Interviewer: The target is a bacterial DUF2849 domain-containing protein: MAKKTTGLHALTGNLLADGRVVFLAINGGWSDSLDIARLARGENDAAELEAEGAEAVRANVIVDPYLVEVEVGQGQLVPVELRERMRIRGPSVNLEFNSRPNGQAAIAA

The starting nanobody, numbered sequentially along its chain, is: EVQLVESGGGLVQAGGSLRLSCVASGIDVDLINLAWYRQPPGNERDWVATIGLQKTQYADSVKGRFTVSRDNAKNTLYLQMNSLEPEDTATYYCWDDLNNIWGQGTLVTVSS

Modelled complex:
């Protein structure tokens, strides 16, 4: 059912440690921000992202990796589908836990 | 076709500063995520900094010394490098995340 990807994609998943929604970042780490996510624009690049996801599962860093289509809107990257936009704002945000995700930059924009 | 061309490298003494430029053509720098990498002599490329659409991120080894910025009017990404150390010696590359395109690199040599 999934057709070949024809748009712009990022690799998402959930951190094994705390369940947070994350994306594979340009630096090779995982971030809760799409703004620095590594992108794929074709089957070969998408396969590279999926391979990184499989490796991260094997290393017990994330669970349930999958490609999510994204677009540039109003100067930022956002998921194309509404349910994915809701997912990054939803209950996976750990408001009660005081843990820091790996890969989070110290510098605010 | 998208091209990235780095410039601004050279020889500088430790403690000095350089500003590298990455001029883009075929795409607008304000619409893409861009990154700087560096390849020290005899080593693999290491990530240095990312400038996303709204956020920046730096490798720990360069935080506080390096700053990325973009100039949309010149379609150019900059890397301002201050307080340079010999360990910063490398060929510096800019990279376009959206198209997976690299520049040709510019050599920075920091002498002690």
């Amino acid at each position: 059912m999934a057709k070949k990807t024809t748009g712009l994609h990022a690799l998402t998943g959930n951190l094994l440690a705390d369940g947070r929604v994350v994306f594979l970042a340009i630096n090779g780490g995982w971030s809760d921000s799409l703004d620095i996510a590594r992108l794929a624009r074709g089957e070969n690049d998408a396969a590279e992202l999926e391979a990184e996801g499989a490796e991260a599962v094997r290393a017990n860093v994330i669970v349930d990796p999958y490609l999510v289509e994204v677009e540039v809107g109003q100067g930022q990257l956002v998921p194309v589908e509404l349910r994915e936009r809701m997912r990054i704002r939803g209950p996976s945000v750990n408001l009660e836990f005081n843990s820091r995700p790996n890969g989070q930059a110290a510098i605010a924009a | 076709e998208v091209q990235l061309v780095e410039s601004g490298g050279g020889l500088v003494q430790a403690g000095g500063s350089l500003r590298l430029s990455c001029v883009a053509s075929g795409i607008d720098v304000d619409l893409i995520n861009l990154a700087w990498y560096r390849q020290p002599p005899g080593n693999e490329r290491d990530w240095v900094a990312t400038i996303g659409l709204q956020k920046t991120q730096y490798a720990d080894s360069v935080k506080g010394r390096f700053t990325v910025s973009r100039d949309n009017a010149k379609n150019t990404l900059y890397l301002q490098m201050n307080s340079l150390e010999p360990e910063d010696t490398a060929t510096y590359y800019c990279w376009d995340d959206l198209n997976n395109i690299w520049g040709q690199g510019t050599l920075v040599t920091v002498s002690s």

Designer: All structures and binding outcomes here are computed predictions, not measurements.

Interviewer: The binder's L31 in CDR1 grazes target V72, and its G52 in CDR2 grazes target D35. Does L31I with G52N help or hurt?

Designer: It hurts predicted binding badly, leaving no reliable pose. Branching at 31 or added bulk at 52 could be responsible.

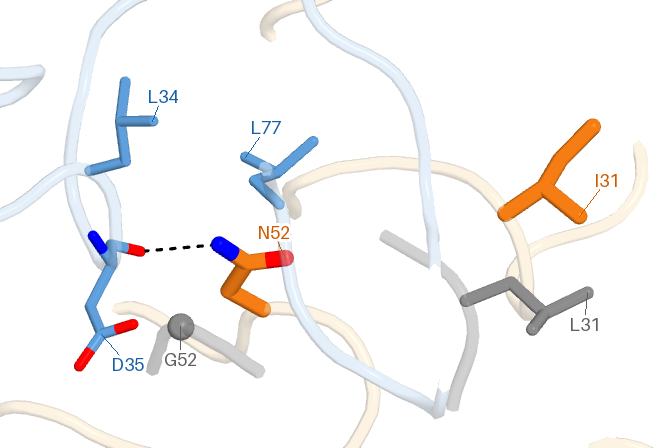
L31I and G52N near target L34, D35 and L77, with old side chains gray, new ones orange and target residues blue. The close-ups each come from a single predicted structure, whose polar contacts are dashed; the description keeps to bonds found in a majority of the models.

Interviewer: Describe how G52E alone, beside target D35, binds compared with the running best.

Designer: Far more weakly in the prediction, with no dependable pose. Glycine may be needed for its small size or backbone flexibility.

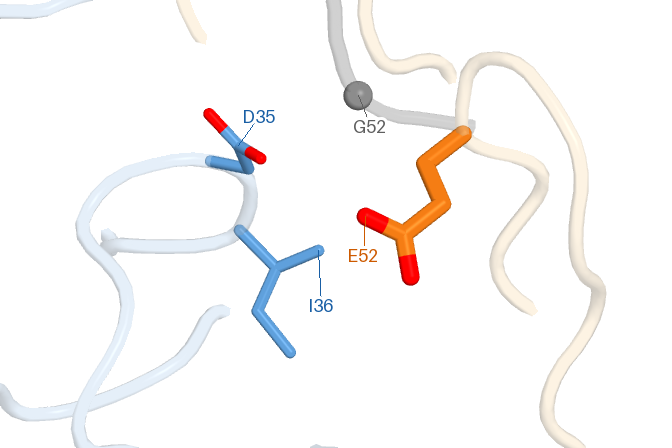
G52E near target D35 and I36.

Interviewer: In CDR1, N33 hydrogen-bonds to the target's D35 backbone. What's the outcome of N33Y?

Designer: A large predicted reduction, and no convincing complex. The ring is probably too big here.

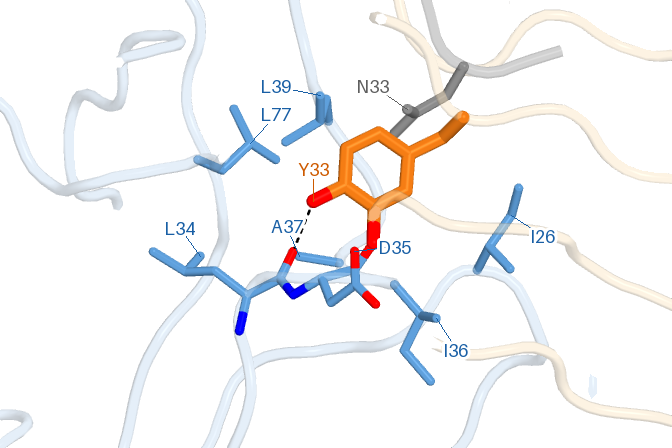
N33Y near target I26, D35, I36 and L77.

Interviewer: Q57 in CDR2 rests on target I36, and W95 in CDR3 on target I26. Does Q57M with W95I help or hurt?

Designer: It hurts greatly in the model, and the pose is uncertain. Losing tryptophan's broad face may matter, but neither mutation is isolated.

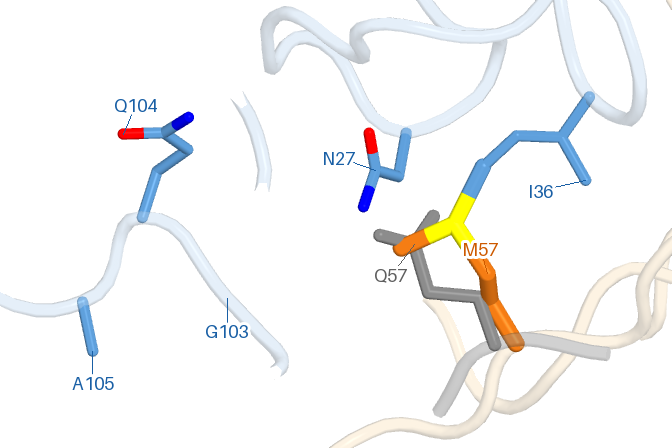
Q57M, from the pair with W95I, near target N27 and I36.

Interviewer: N99 in CDR3 just brushes target R41. How does N99Y compare?

Designer: It is predicted to bind more tightly and becomes the running best. Tyrosine lies against R41, and aromatic rings pair well with arginine, which probably outweighs the lost contacts of binder T50 with target I36 and binder Q54 with target Q76.

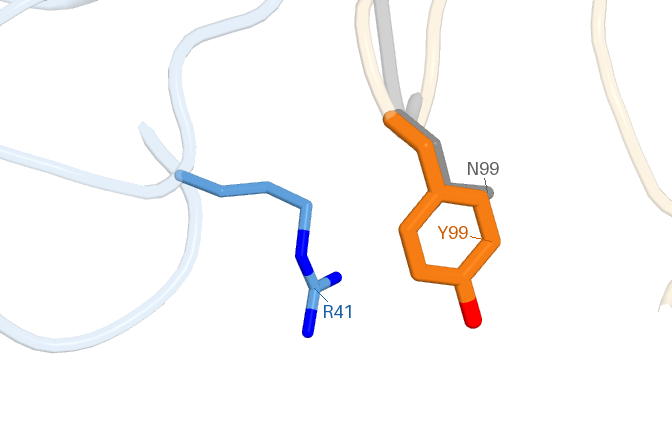
N99Y beside target R41.

Interviewer: K55 in CDR2 touches target I36 and hydrogen-bonds through its backbone to target D35. What comes of K55Y?

Designer: A reduction in predicted binding. Tyrosine touches both residues, but the hydrogen bond goes, as does binder Q54's packing on D35. The ring may unsettle the loop, and it removes a positive charge near that aspartate.

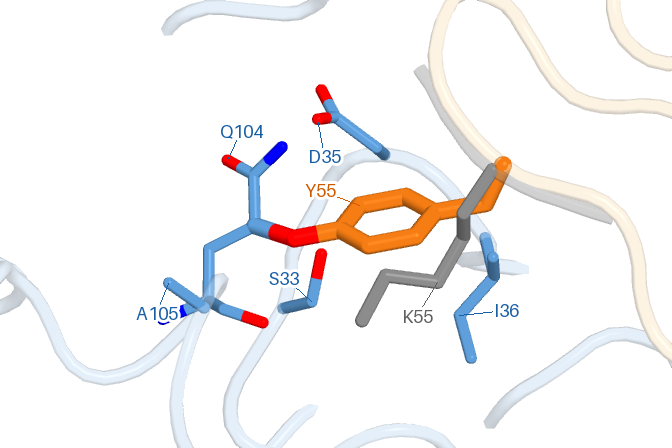
K55Y near target S33, D35 and I36, with the old binder laid onto the new pose.

Interviewer: Y99 leans on target R41. Does Y99S help or hurt?

Designer: It hurts modelled binding. Serine keeps no lasting target contact, suggesting that the ring matters more than a hydroxyl.

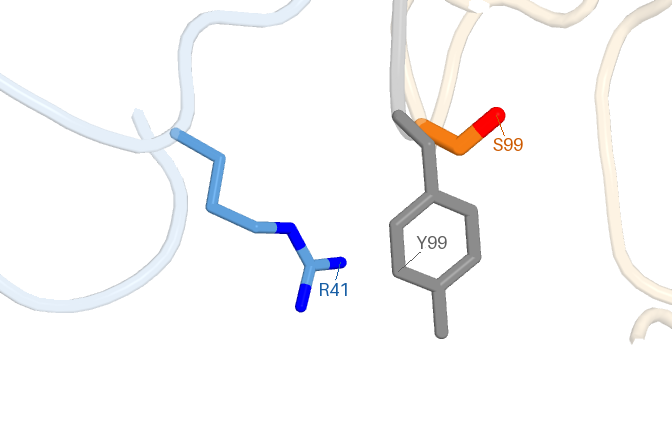
Y99S beside target R41.

Interviewer: N33 now touches target I26 as well as bonding to the D35 backbone. How does N33L compare with the running best?

Designer: It is expected to bind about equally, so N33 stays. Leucine gives up the bond but meets target I26, I36 and L77, while binder T50 regains I36 and binder Q57 bonds to target N27. These changes seem to cancel.

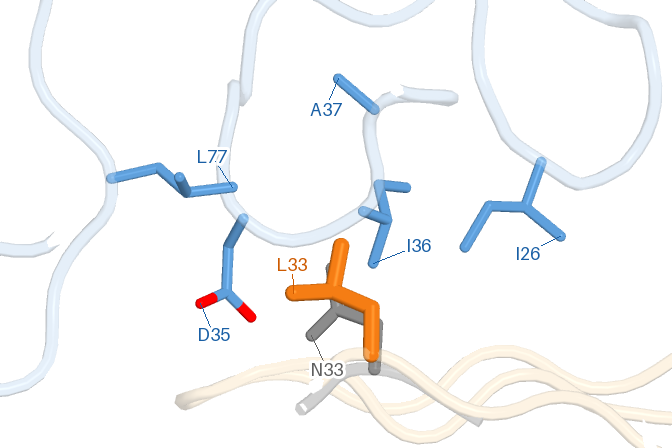
N33L near target I26, D35, I36 and L77.

Interviewer: L98 in CDR3 sits against target L8 and R41. What's the outcome of L98K?

Designer: A steep predicted reduction, without a trustworthy pose. A positive charge probably suits neither the greasy leucine nor the arginine.

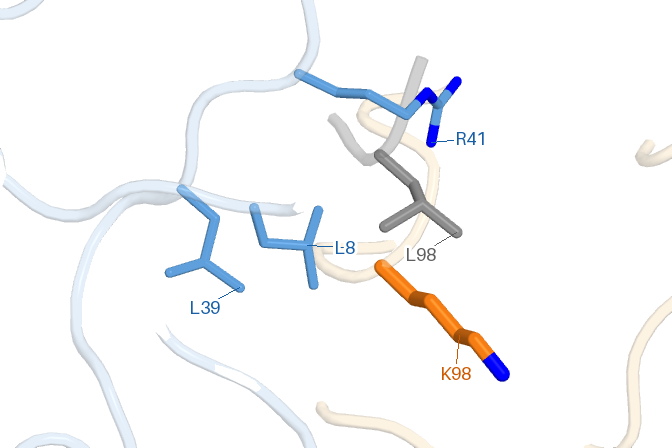
L98K near target L8, L39 and R41.

Interviewer: Does L98V, at that same spot, help or hurt?

Designer: Neither, by prediction, so leucine stays. Valine only skims target L8, L39 and R41, while binder L53 picks up target V72. Staying nonpolar seems more important than filling the space.

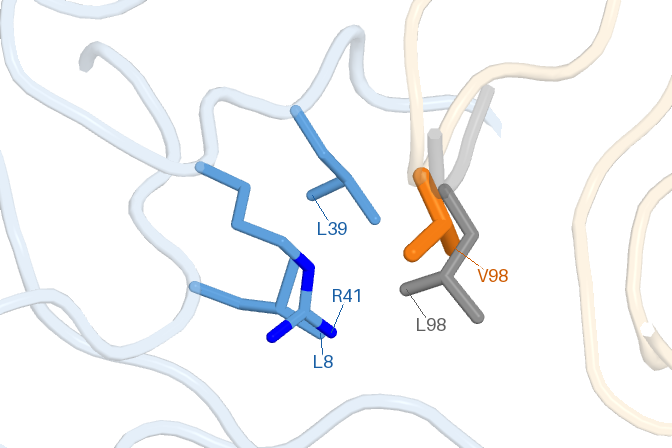
L98V near target L8, L39 and R41.

Interviewer: Q57 rests on target I36. Describe how Q57S binds against the running best.

Designer: More weakly, in the model. Serine is apparently too short to hold a contact, and binder T50 loses target I26.

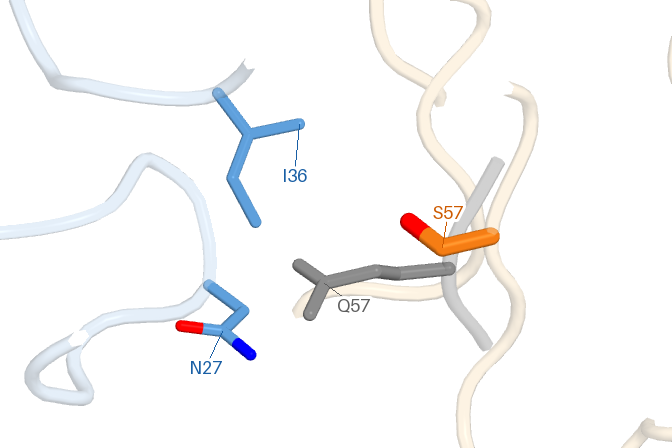
Q57S near target N27 and I36.

Interviewer: Next, Q57D comes with D97N. Q57 touches target I36, while D97 in CDR3 contacts target I26, R38 and L39 and bonds to L39's backbone. What's the outcome?

Designer: A predicted improvement, and both mutations join the running best. D57 hydrogen-bonds to target N27, and binder T50 regains I36. N97 keeps the old contacts and adds a bond to the target's A37 backbone, plausibly because an amide donates hydrogen bonds as well as accepting them. Either mutation, or both, could explain the gain.

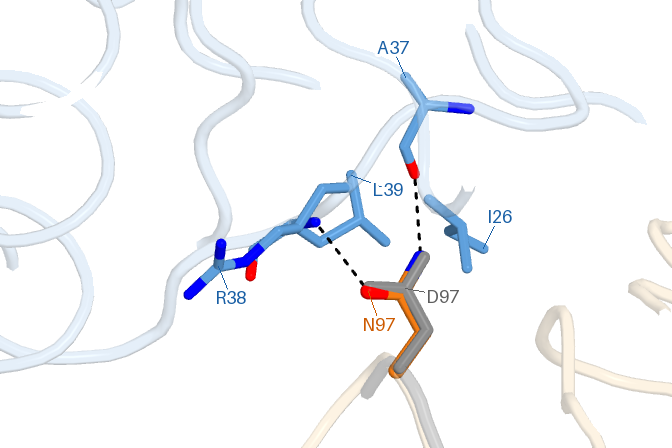
D97N, from the pair with Q57D, near target I26, A37, R38 and L39.

Interviewer: N33 still bonds to the target's D35 backbone. Does N33S help or hurt?

Designer: It helps predicted binding and is carried forward. Serine only lightly touches target I26, D35 and A37, but the pose shifts and binder D57 gains target I36. Its own contacts don't explain the gain; perhaps a smaller residue lets the binder settle better.

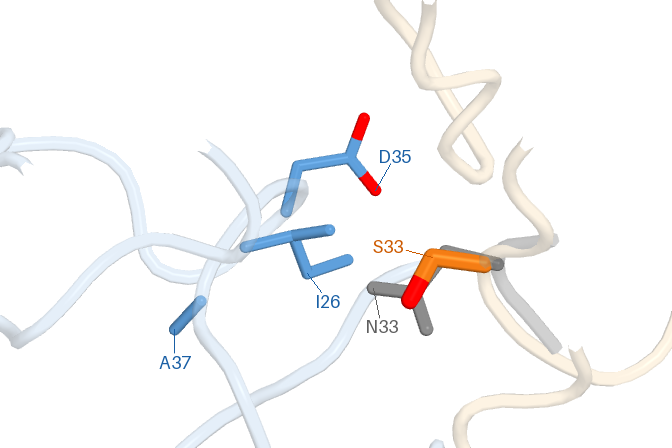
N33S near target I26, D35 and A37, with the old binder laid onto the new pose.

Interviewer: N97 touches target I26 and L39 and bonds to the backbone at A37 and L39. How does N97Y compare?

Designer: Its predicted binding is much weaker, with no credible pose. Tyrosine likely crowds the site and cannot reproduce the paired bonds.

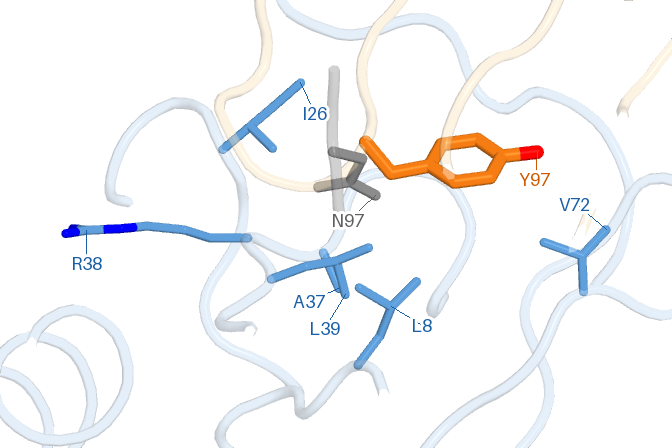
N97Y near target I26, A37, R38 and L39.

Interviewer: G52 grazes target D35, and Y99 lies on target R41. What comes of G52I with Y99R?

Designer: A large computed reduction, and no reliable pose. Isoleucine fills a spot that seems to need glycine, and arginine would face another positive charge. Either could be enough.

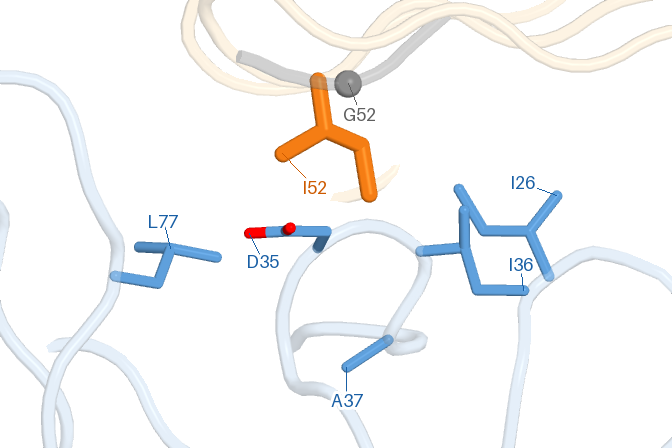
G52I, from the pair with Y99R, near target D35, I36 and L77.

Interviewer: D57 bonds to target N27 and touches I36, while N97 holds the target backbone at A37 and L39. Does D57M with N97Q help or hurt?

Designer: It hurts considerably in the prediction. Methionine touches N27 and I36 without the hydrogen bond, while glutamine keeps both backbone bonds. The pose shifts, and binder I32, W47 and Y99 lose target L39, I26 and R41, respectively. One or both longer side chains may push the binder out of place.

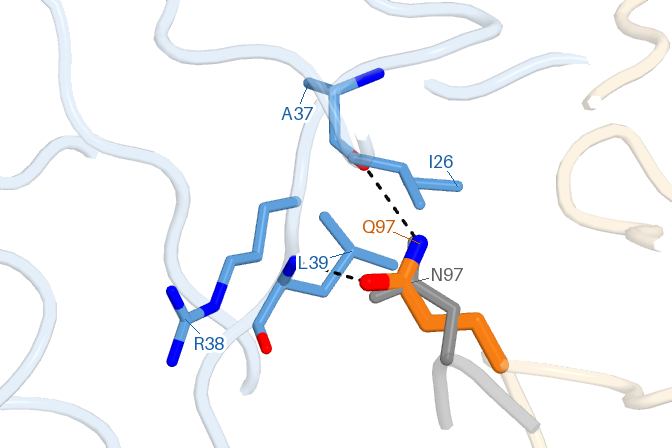
N97Q, from the pair with D57M, near target I26, A37, R38 and L39.

Interviewer: In CDR1, I32 rests on target L39, and S33 skims target I26, D35 and A37. How does I32L with S33I compare?

Designer: It is modelled to bind more weakly. L32 loses its hold. I33 reaches target L77 and binder L53 gains V72, but binder W47 and T50 lose target I26 and I36. Either reshaped side chain might disturb the fit.

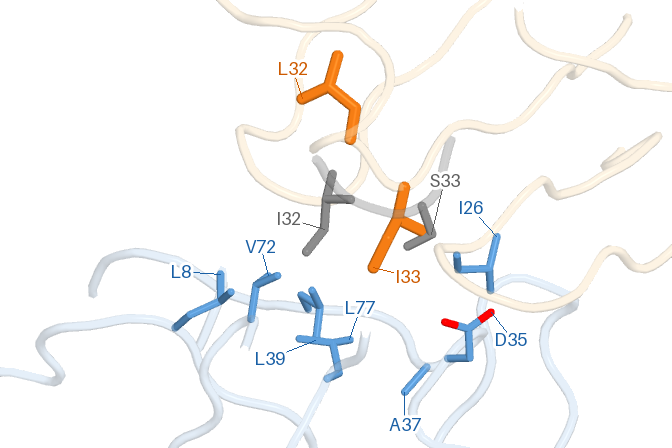
I32L and S33I near target I26, D35, L39 and L77.

Interviewer: D57 bonds to target N27 and touches I36. What's the outcome of D57N?

Designer: A predicted reduction. Asparagine hardly reaches either residue, and binder W47 and N100 lose packing on target I26 and D45. With size nearly unchanged, the carboxylate seems important, perhaps as a stronger acceptor for N27's amide.

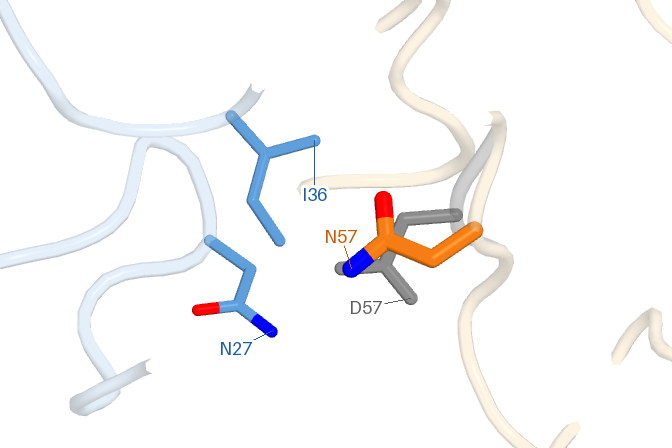
D57N near target N27 and I36.

Interviewer: N97 bonds to the target backbone at A37 and L39. Does N97M help or hurt?

Designer: It hurts predicted binding severely, leaving the pose unresolved. Methionine is longer and lacks the amide, so it probably can neither fit nor bond as asparagine does.

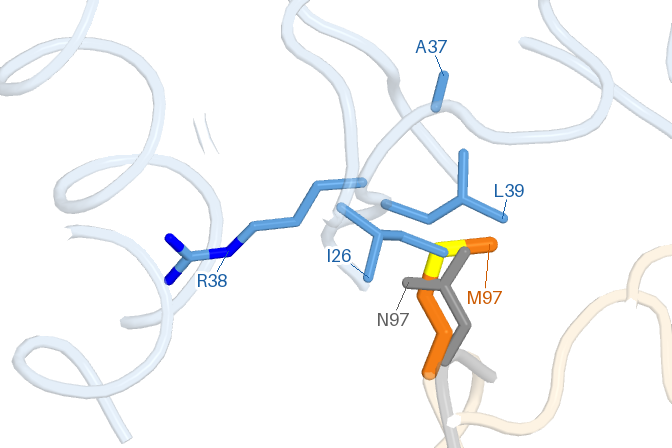
N97M near target I26, A37, R38 and L39, with the variant laid onto the earlier design's pose.

Interviewer: Which design comes out best overall?

Designer: The one carrying N33S, Q57D, D97N and N99Y. It is predicted to bind far better than the start, with a confidently modelled interface.

Its sequence is: EVQLVESGGGLVQAGGSLRLSCVASGIDVDLISLAWYRQPPGNERDWVATIGLQKTDYADSVKGRFTVSRDNAKNTLYLQMNSLEPEDTATYYCWDNLYNIWGQGTLVTVSS

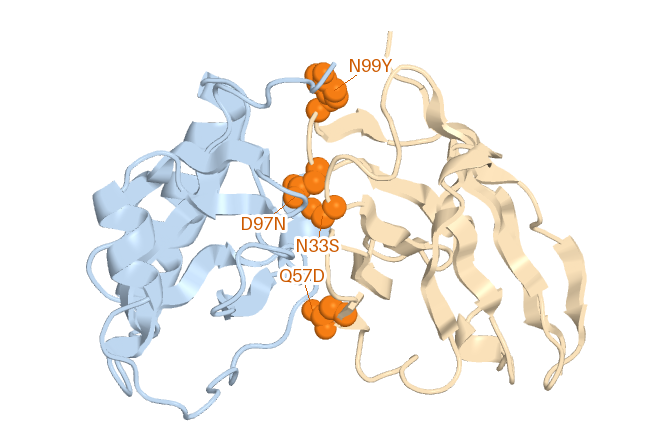
The final complex, with the target pale blue, the binder pale orange and side chains that differ from the start as orange spheres.

Interviewer: What does this target want from a binder?

Designer: The predictions favor hydrogen bonds to its loops, surrounded by nonpolar packing. Binder N97 bonds to the target backbone at A37 and L39, and binder Y37 to the backbone at I26. The binder's backbone from 53 to 55 holds target D35, and binder N100 bonds to target D45. Binder W47, T50 and W95 cover target I26, while binder I32 meets target L39.

On the binder, they favor glycine at 52, lysine over tyrosine at 55, small serine at 33, aspartate at 57 facing target N27, and a short amide at 97. Near target R41, they favor leucine or valine at 98 and an aromatic ring at 99. They argue against adding a side chain at 52, a ring at 33, anything longer than asparagine at 97, or positive charge beside R41.